Interviewer: What is the target?

Designer: A Nif11 domain-containing protein from Desulfovibrionaceae, possibly just one domain of it. The binder is a nanobody.

Interviewer: Here are the sequences, each numbered sequentially rather than by an antibody scheme.

Target: MSIDDALAYMKRMREDPAFRTQVQALHDGDDQDAAWAFVKEQGYEFNFSEFLQAQQEDMESLTLATPQ

Starting nanobody: QVQLVESGGGSVQAGGSLRLSCAASGSVSNILSMGWFRQAPGKEREGVAALLRSSGLTYYADSVKGRFTVSLDNAKNTVYLQMNSLKPEDTALYYCAAWVILSVGGRPSGFFFYWGQGTQVTVSA

Where is the site?

Designer: Mostly on helices. The nanobody's CDR3 covers hydrophobic target residues, including Tyr9, Met13, Trp36, Phe48 and Phe51, and reaches His27 and Asp33. CDR1 and CDR2 meet the stretch from Phe51 to Thr63. All structures and binding changes here are computed predictions, not laboratory measurements.

Interviewer: After R107H+F111Y, does binding go down?

Designer: Yes, it is predicted to fall. In CDR3, Arg107 has a salt bridge to the target's Asp33; histidine, shorter and mostly neutral, hydrogen-bonds to Trp36 instead. Tyr111 keeps the backbone hydrogen bond to the target's Tyr9 but leaves Trp36, Phe46 and Phe48 as the pose shifts. Either replacement could be responsible.

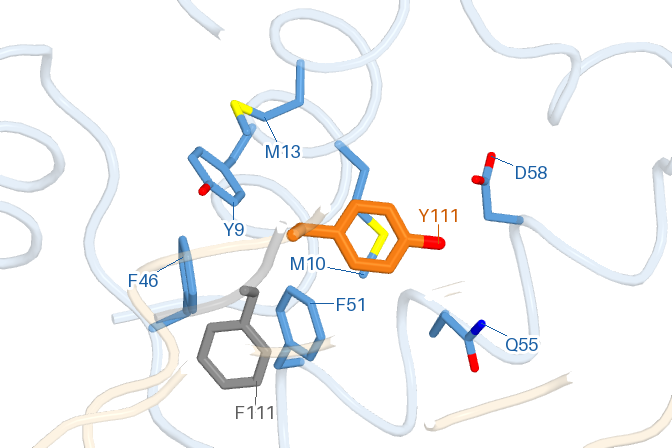
F111Y near target Tyr9, Met10 and Phe51, with the old side chain gray, the new one orange and target residues blue. In every panel, a dashed line is a polar contact in that particular model; the text follows the consensus of the predictions, so the two can differ.

Interviewer: Does W99Y+F112S cost us anything?

Designer: Yes, a great deal of predicted binding, and no reliable pose emerges. In the starting CDR3, Trp99 rests against the target's Tyr9, Met10, Met13 and Phe51, and Phe112 against Val23, Gln24 and His27. Shrinking both probably removes too much hydrophobic surface.

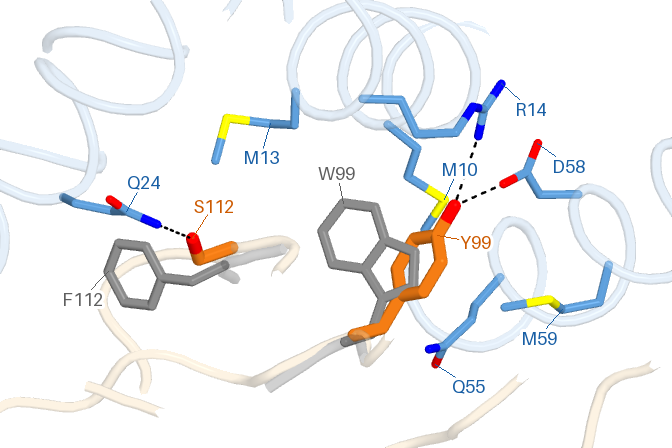
W99Y+F112S with target Met10, Met13 and Gln24.

Interviewer: Does F112L help or hurt?

Designer: It helps in the prediction, and becomes the running best. Leucine keeps the ring's contacts with the target's Val23, Gln24 and His27, although the binder's Ser109 loses its hydrogen bond to His27. The contacts don't explain the gain; perhaps a smaller hydrophobic side chain fits more easily.

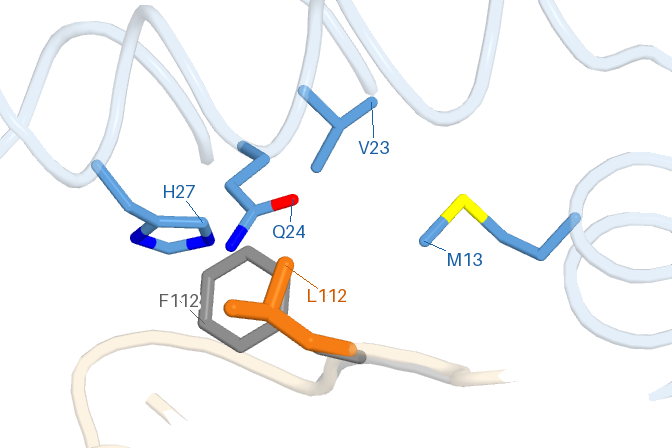
F112L with target Val23, Gln24 and His27.

Interviewer: Does binding drop with L51F+F113L?

Designer: Yes, the computed binding drops. Position 51 in CDR2 only grazes the target's Met59 either way. Leu113 in CDR3 still meets the target's Met13, Arg14 and Arg20, but the binder's Trp115 loses its hydrogen bond to the Arg14 backbone. Leucine may support that region less well than a ring, though the replacements aren't separated.

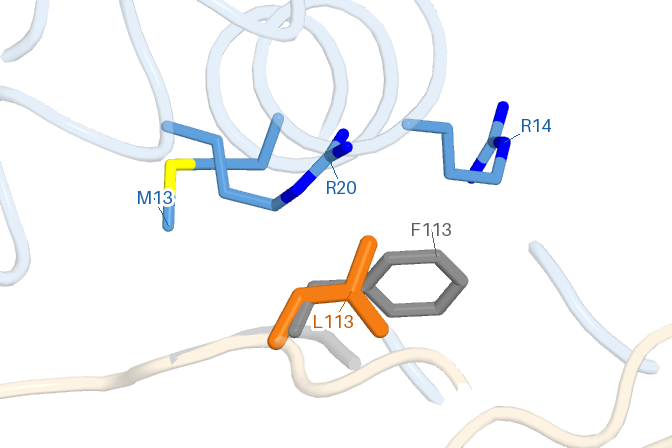
F113L with target Met13, Arg14 and Arg20.

Interviewer: Is there a price for F113S?

Designer: Yes, a large predicted loss. Serine hardly reaches the target's Met13 and Arg20, and leaves Arg14. The binder's Trp115 hydrogen bond goes too, as does Leu112's contact with target His27. Phenylalanine seems to fill the space between the methionine and the arginine side chains while steadying its neighbours.

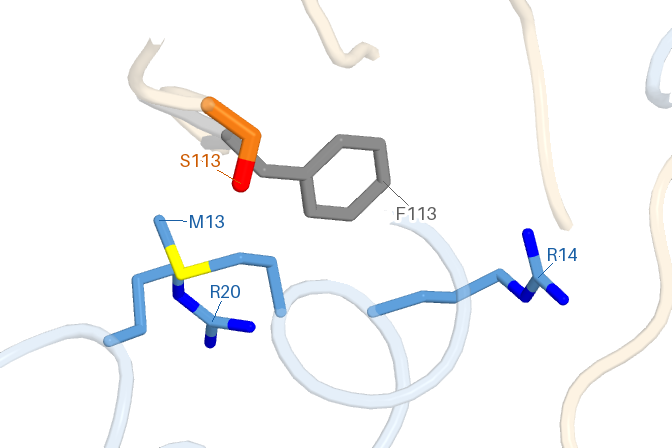
F113S with target Met13, Arg14 and Arg20.

Interviewer: Does L102F+F111Y help or hurt?

Designer: It is predicted to help, and is our new running best. Phe102 in CDR3 takes over leucine's contact with the target's His27, a plausible partner for a ring. Tyr111 keeps its backbone hydrogen bond and the target's Trp36, Phe46, Phe48 and Phe51, and adds packing against Tyr9. So tyrosine can fit here, with Arg107 present, but the credit belongs to the pair.

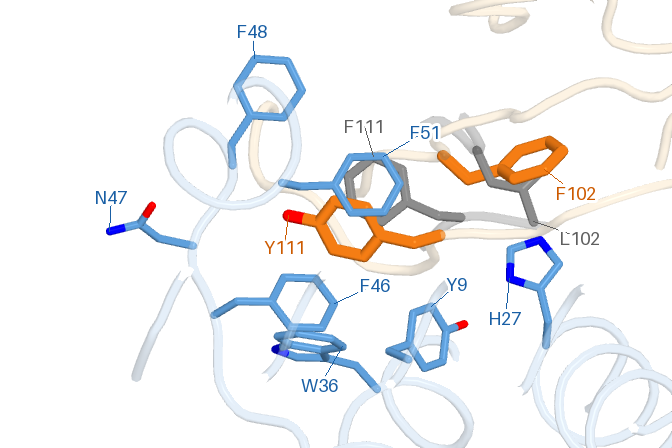
L102F+F111Y with target Tyr9, His27, Trp36 and Phe48.

Interviewer: After F113D, does binding go down?

Designer: Yes, steeply in the prediction, leaving no dependable pose. The target's nearby arginines might seem to invite an acid, but Phe113 lies against Met13 as well as Arg14. As with serine, the likely problem is lost hydrophobic bulk, here with the added cost of burying a charge.

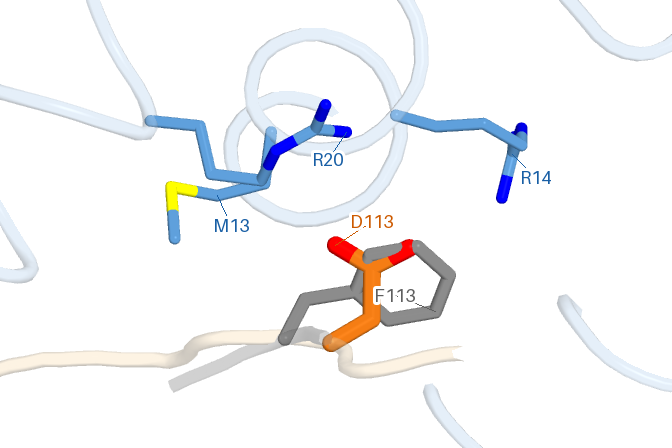
F113D with target Met13, Arg14 and Arg20.

Interviewer: Does L112S cost any binding?

Designer: Yes, some is expected to be lost. In the running best, Leu112 sits against the target's Val23 and His27; serine leaves Val23 and only brushes His27 and its surroundings. Smaller isn't simply better, then: the position appears to need enough hydrocarbon to reach the helix.

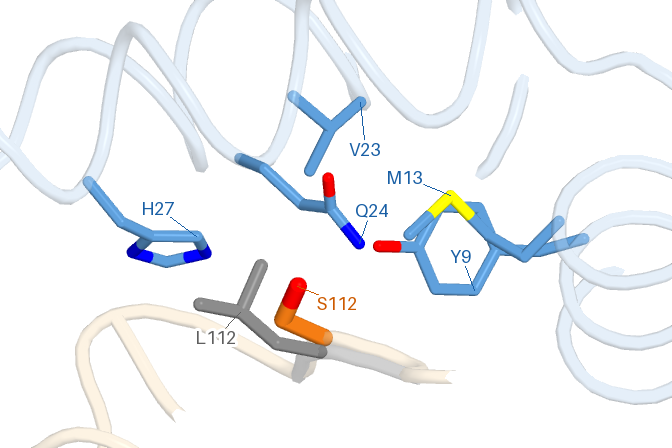
L112S with target Val23, Gln24 and His27.

Interviewer: Does L32M+Y59T+V104P help or hurt?

Designer: It hurts predicted binding badly. Met32 in CDR1 loses leucine's contact with the target's Phe51, and Pro104 in CDR3 slips away from Gln32. Thr59 in CDR2 hydrogen-bonds to the backbone of target Met59 and meets Leu62, but gives up Glu60 and Thr63. The pose shifts, and the new bond apparently can't offset these scattered losses.

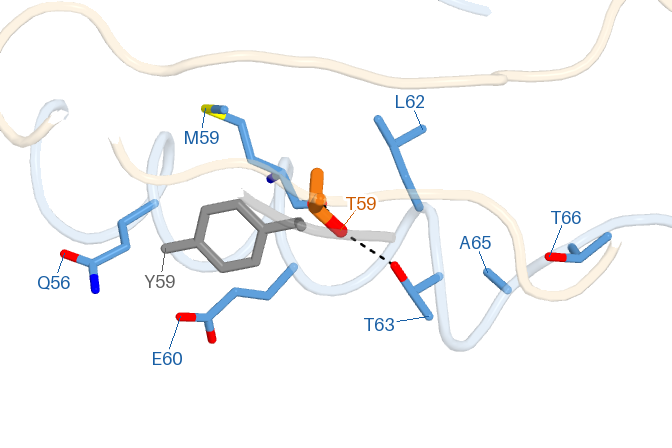
Y59T with target Met59, Glu60, Leu62 and Thr63.

Interviewer: Does binding fall with Y59Q+I101Y+S109A?

Designer: No, the modelled binding rises, and this mutant becomes the running best. Gln59 keeps the target's Met59 and Thr63 and trades Glu60 for Leu62, while the binder's Leu57 gains Gln56 and Met59. In CDR3, Tyr101 keeps the target's Phe48 but lets go of Phe51, and position 109 remains marginal. Closer CDR2 packing may contribute, but no replacement is isolated.

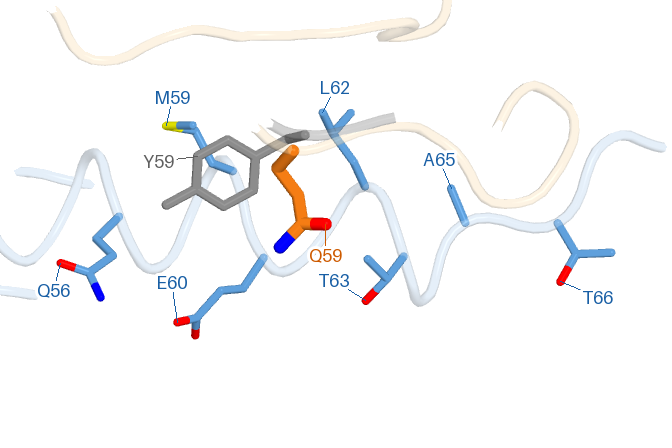
Y59Q with target Met59, Glu60, Leu62 and Thr63.

Interviewer: Does R107Q+L112W cost us anything?

Designer: Yes, the predicted loss is severe, with no trustworthy pose. Glutamine lacks the charge for Arg107's salt bridge to the target's Asp33, and tryptophan may be too bulky where Leu112 meets His27. Either could be enough.

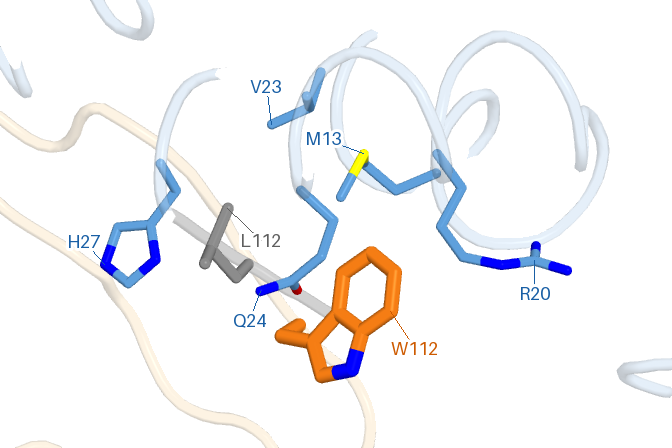
L112W with target Val23, Gln24 and His27.

Interviewer: Does Q59W+R107N+L112N help or hurt?

Designer: It hurts heavily in the prediction, and the pose is unresolved. The mutant removes the charge facing the target's Asp33, puts a polar group by His27, and brings a large ring to where Gln59 meets Met59, Leu62 and Thr63. Their effects can't be untangled.

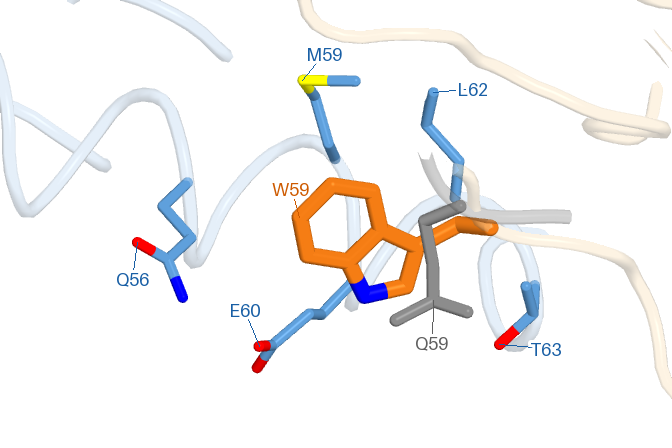
Q59W with target Met59, Leu62 and Thr63.

Interviewer: After L51I+L52Q+F113Y, does binding go down?

Designer: Yes, computed binding falls sharply, without a credible pose. The binder's Leu51 contributes little contact, but Leu52 in CDR2 lies against the target's Gln55 and Met59, and Phe113 against Met13, Arg14 and Arg20. Adding polar groups at both packed positions is a plausible cause.

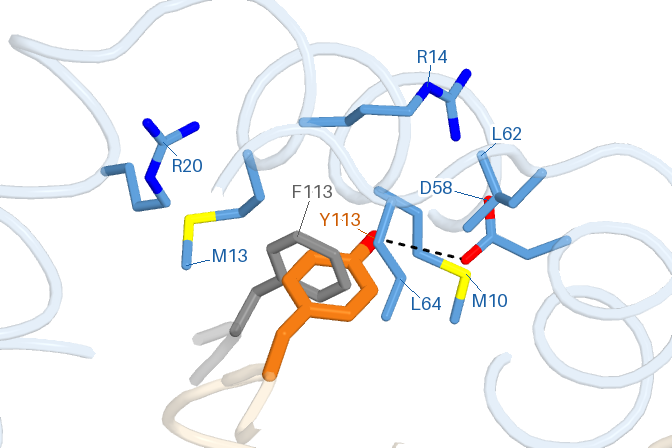
F113Y with target Met13, Arg14 and Arg20.

Interviewer: Do we pay anything for Q59K?

Designer: Yes, binding is predicted to weaken. Lysine reaches the target's Glu60 and keeps Thr63, but forms no salt bridge and abandons Met59 and Leu62. Being near an acid doesn't appear to repay that lost hydrophobic contact.

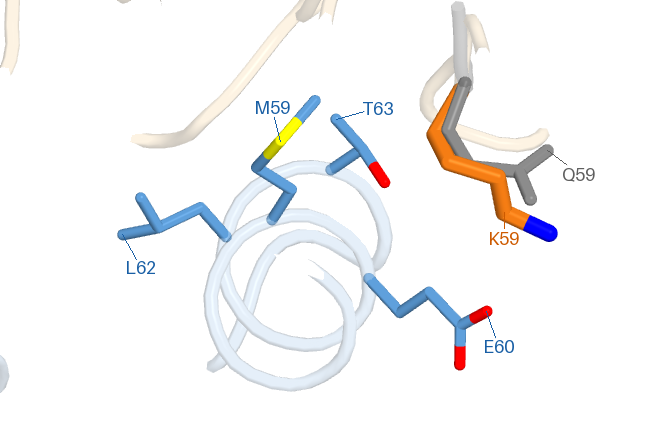
Q59K with target Met59, Glu60, Leu62 and Thr63.

Interviewer: Does Y101I+Y111F help or hurt?

Designer: It hurts, by the prediction. Both replacements restore starting residues. Ile101 regains the target's Phe51, and Phe111 keeps the same aromatic neighbours. However, Tyr111 in the running best also hydrogen-bonds to the backbone of target Phe48, and phenylalanine loses that bond. The hydroxyl may matter, though the change at 101 could too.

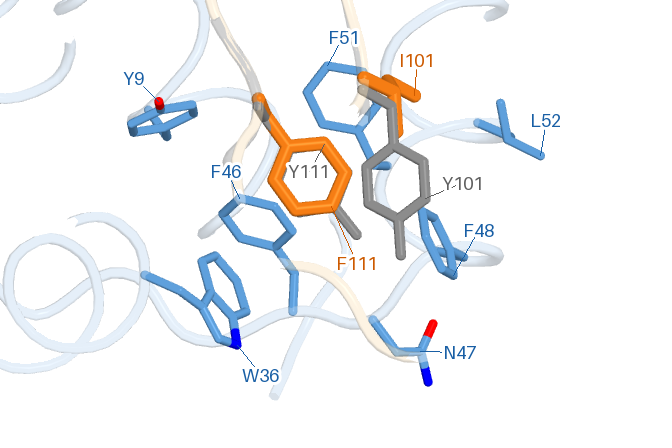
Y101I+Y111F with target Tyr9, Trp36, Phe48 and Phe51.

Interviewer: Is binding lower with Q59R+Y114A?

Designer: Yes, it is modelled as lower. Arg59 keeps the target's Met59 and reaches Glu60, again without a salt bridge, but loses Leu62 and Thr63. In CDR3, Tyr114 both touches and hydrogen-bonds to the target's Gln24, whereas alanine makes no lasting contact. Both losses could contribute.

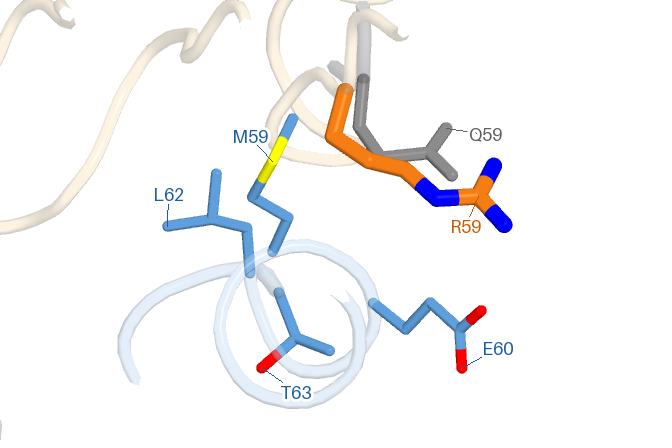
Q59R with target Met59, Glu60, Leu62 and Thr63.

Interviewer: Does L57I+R107W+Y111F cost us binding?

Designer: Yes, a lot is predicted to go. Ile57 in CDR2 only skims the target's Gln56 and Met59, where leucine packs. Trp107 gives up the Asp33 salt bridge and finds no stable partner. Phe111 loses its packing against target Tyr9 and the bond to the Phe48 backbone. Every mutant replacing Arg107 fares worse, although each carries other replacements.

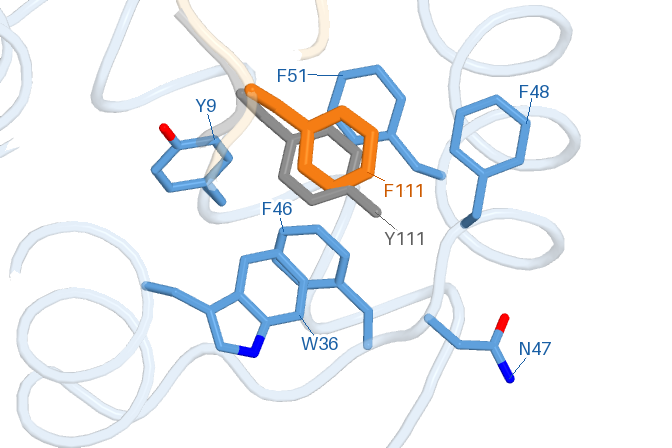
Y111F with target Tyr9, Trp36, Phe48 and Phe51.

Interviewer: Does S33G+L52D+L112N help or hurt?

Designer: It hurts greatly in the prediction, and no convincing pose remains. Glycine in CDR1 removes the Ser33 side chain, which may cost the hydrogen bond to the target's Gln55. Aspartate puts a charge where Leu52 meets target Met59, and asparagine replaces the leucine against His27. Any of these could be at fault.

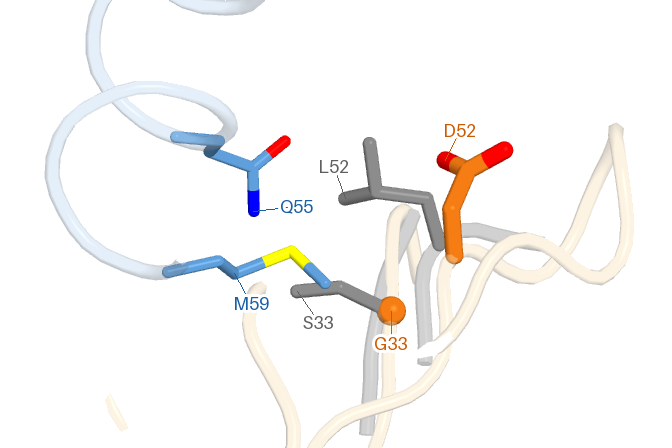
S33G+L52D laid onto the earlier design's pose, with target Gln55 and Met59.

Interviewer: After L51V+A109L, does binding go down?

Designer: No, it is predicted to stay about level, so the running best stands. Val51 is as peripheral as leucine was. Leu109 makes a firmer contact than alanine with the target's Gln32, but the binder's Val104 loses its own, and CDR2 sheds some packing. It looks like an exchange with no net gain.

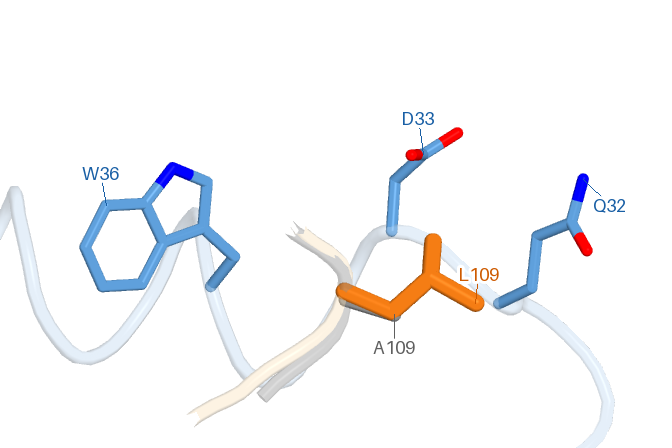
A109L with target Gln32, Asp33 and Trp36.

Interviewer: Which design is best overall?

Designer: The one carrying Y59Q+I101Y+L102F+S109A+F111Y+F112L. It has a confidently modelled interface and is predicted to bind far better than the start.

Its sequence: QVQLVESGGGSVQAGGSLRLSCAASGSVSNILSMGWFRQAPGKEREGVAALLRSSGLTQYADSVKGRFTVSLDNAKNTVYLQMNSLKPEDTALYYCAAWVYFSVGGRPAGYLFYWGQGTQVTVSA

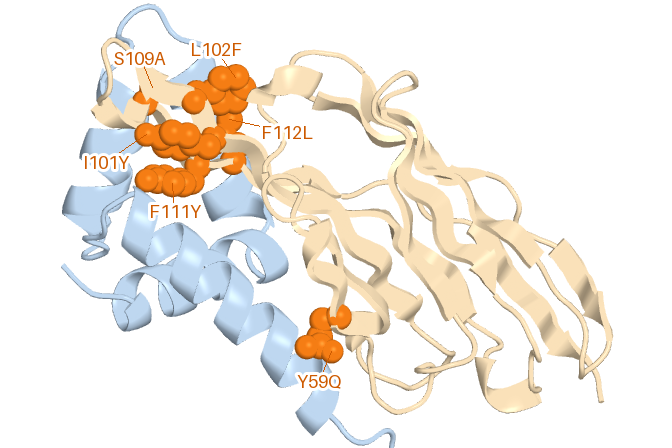
The whole final complex, with the target pale blue, the binder pale orange and side chains that differ from the start as orange spheres.

Interviewer: What does this target want from a binder?

Designer: The predictions favor a hydrophobic, largely aromatic CDR3. The clearest evidence is for Phe113, against the target's Met13, Arg14 and Arg20, and a medium-sized hydrophobic residue, Leu112, by His27. The best design also has Trp99 and Tyr111 in the target's aromatic cluster, Tyr101 against Phe48 and Phe102 against His27, though these are only tested in combinations.

Around that core, they favor keeping the binder's Arg107 paired with target Asp33, Tyr114 bonded to Gln24 and Ser33 to Gln55, again on evidence from combined replacements. In CDR2, they favor Leu52, Leu57 and a neutral Gln59 gathered around the target's Met59. Binder positions 51 and 109 seem more tolerant.

They argue against small polar side chains at binder positions 112 and 113, an acid at 113 and a positive charge at 59. Here, a charge placed near an opposite one is not predicted to make up for the packing it displaces.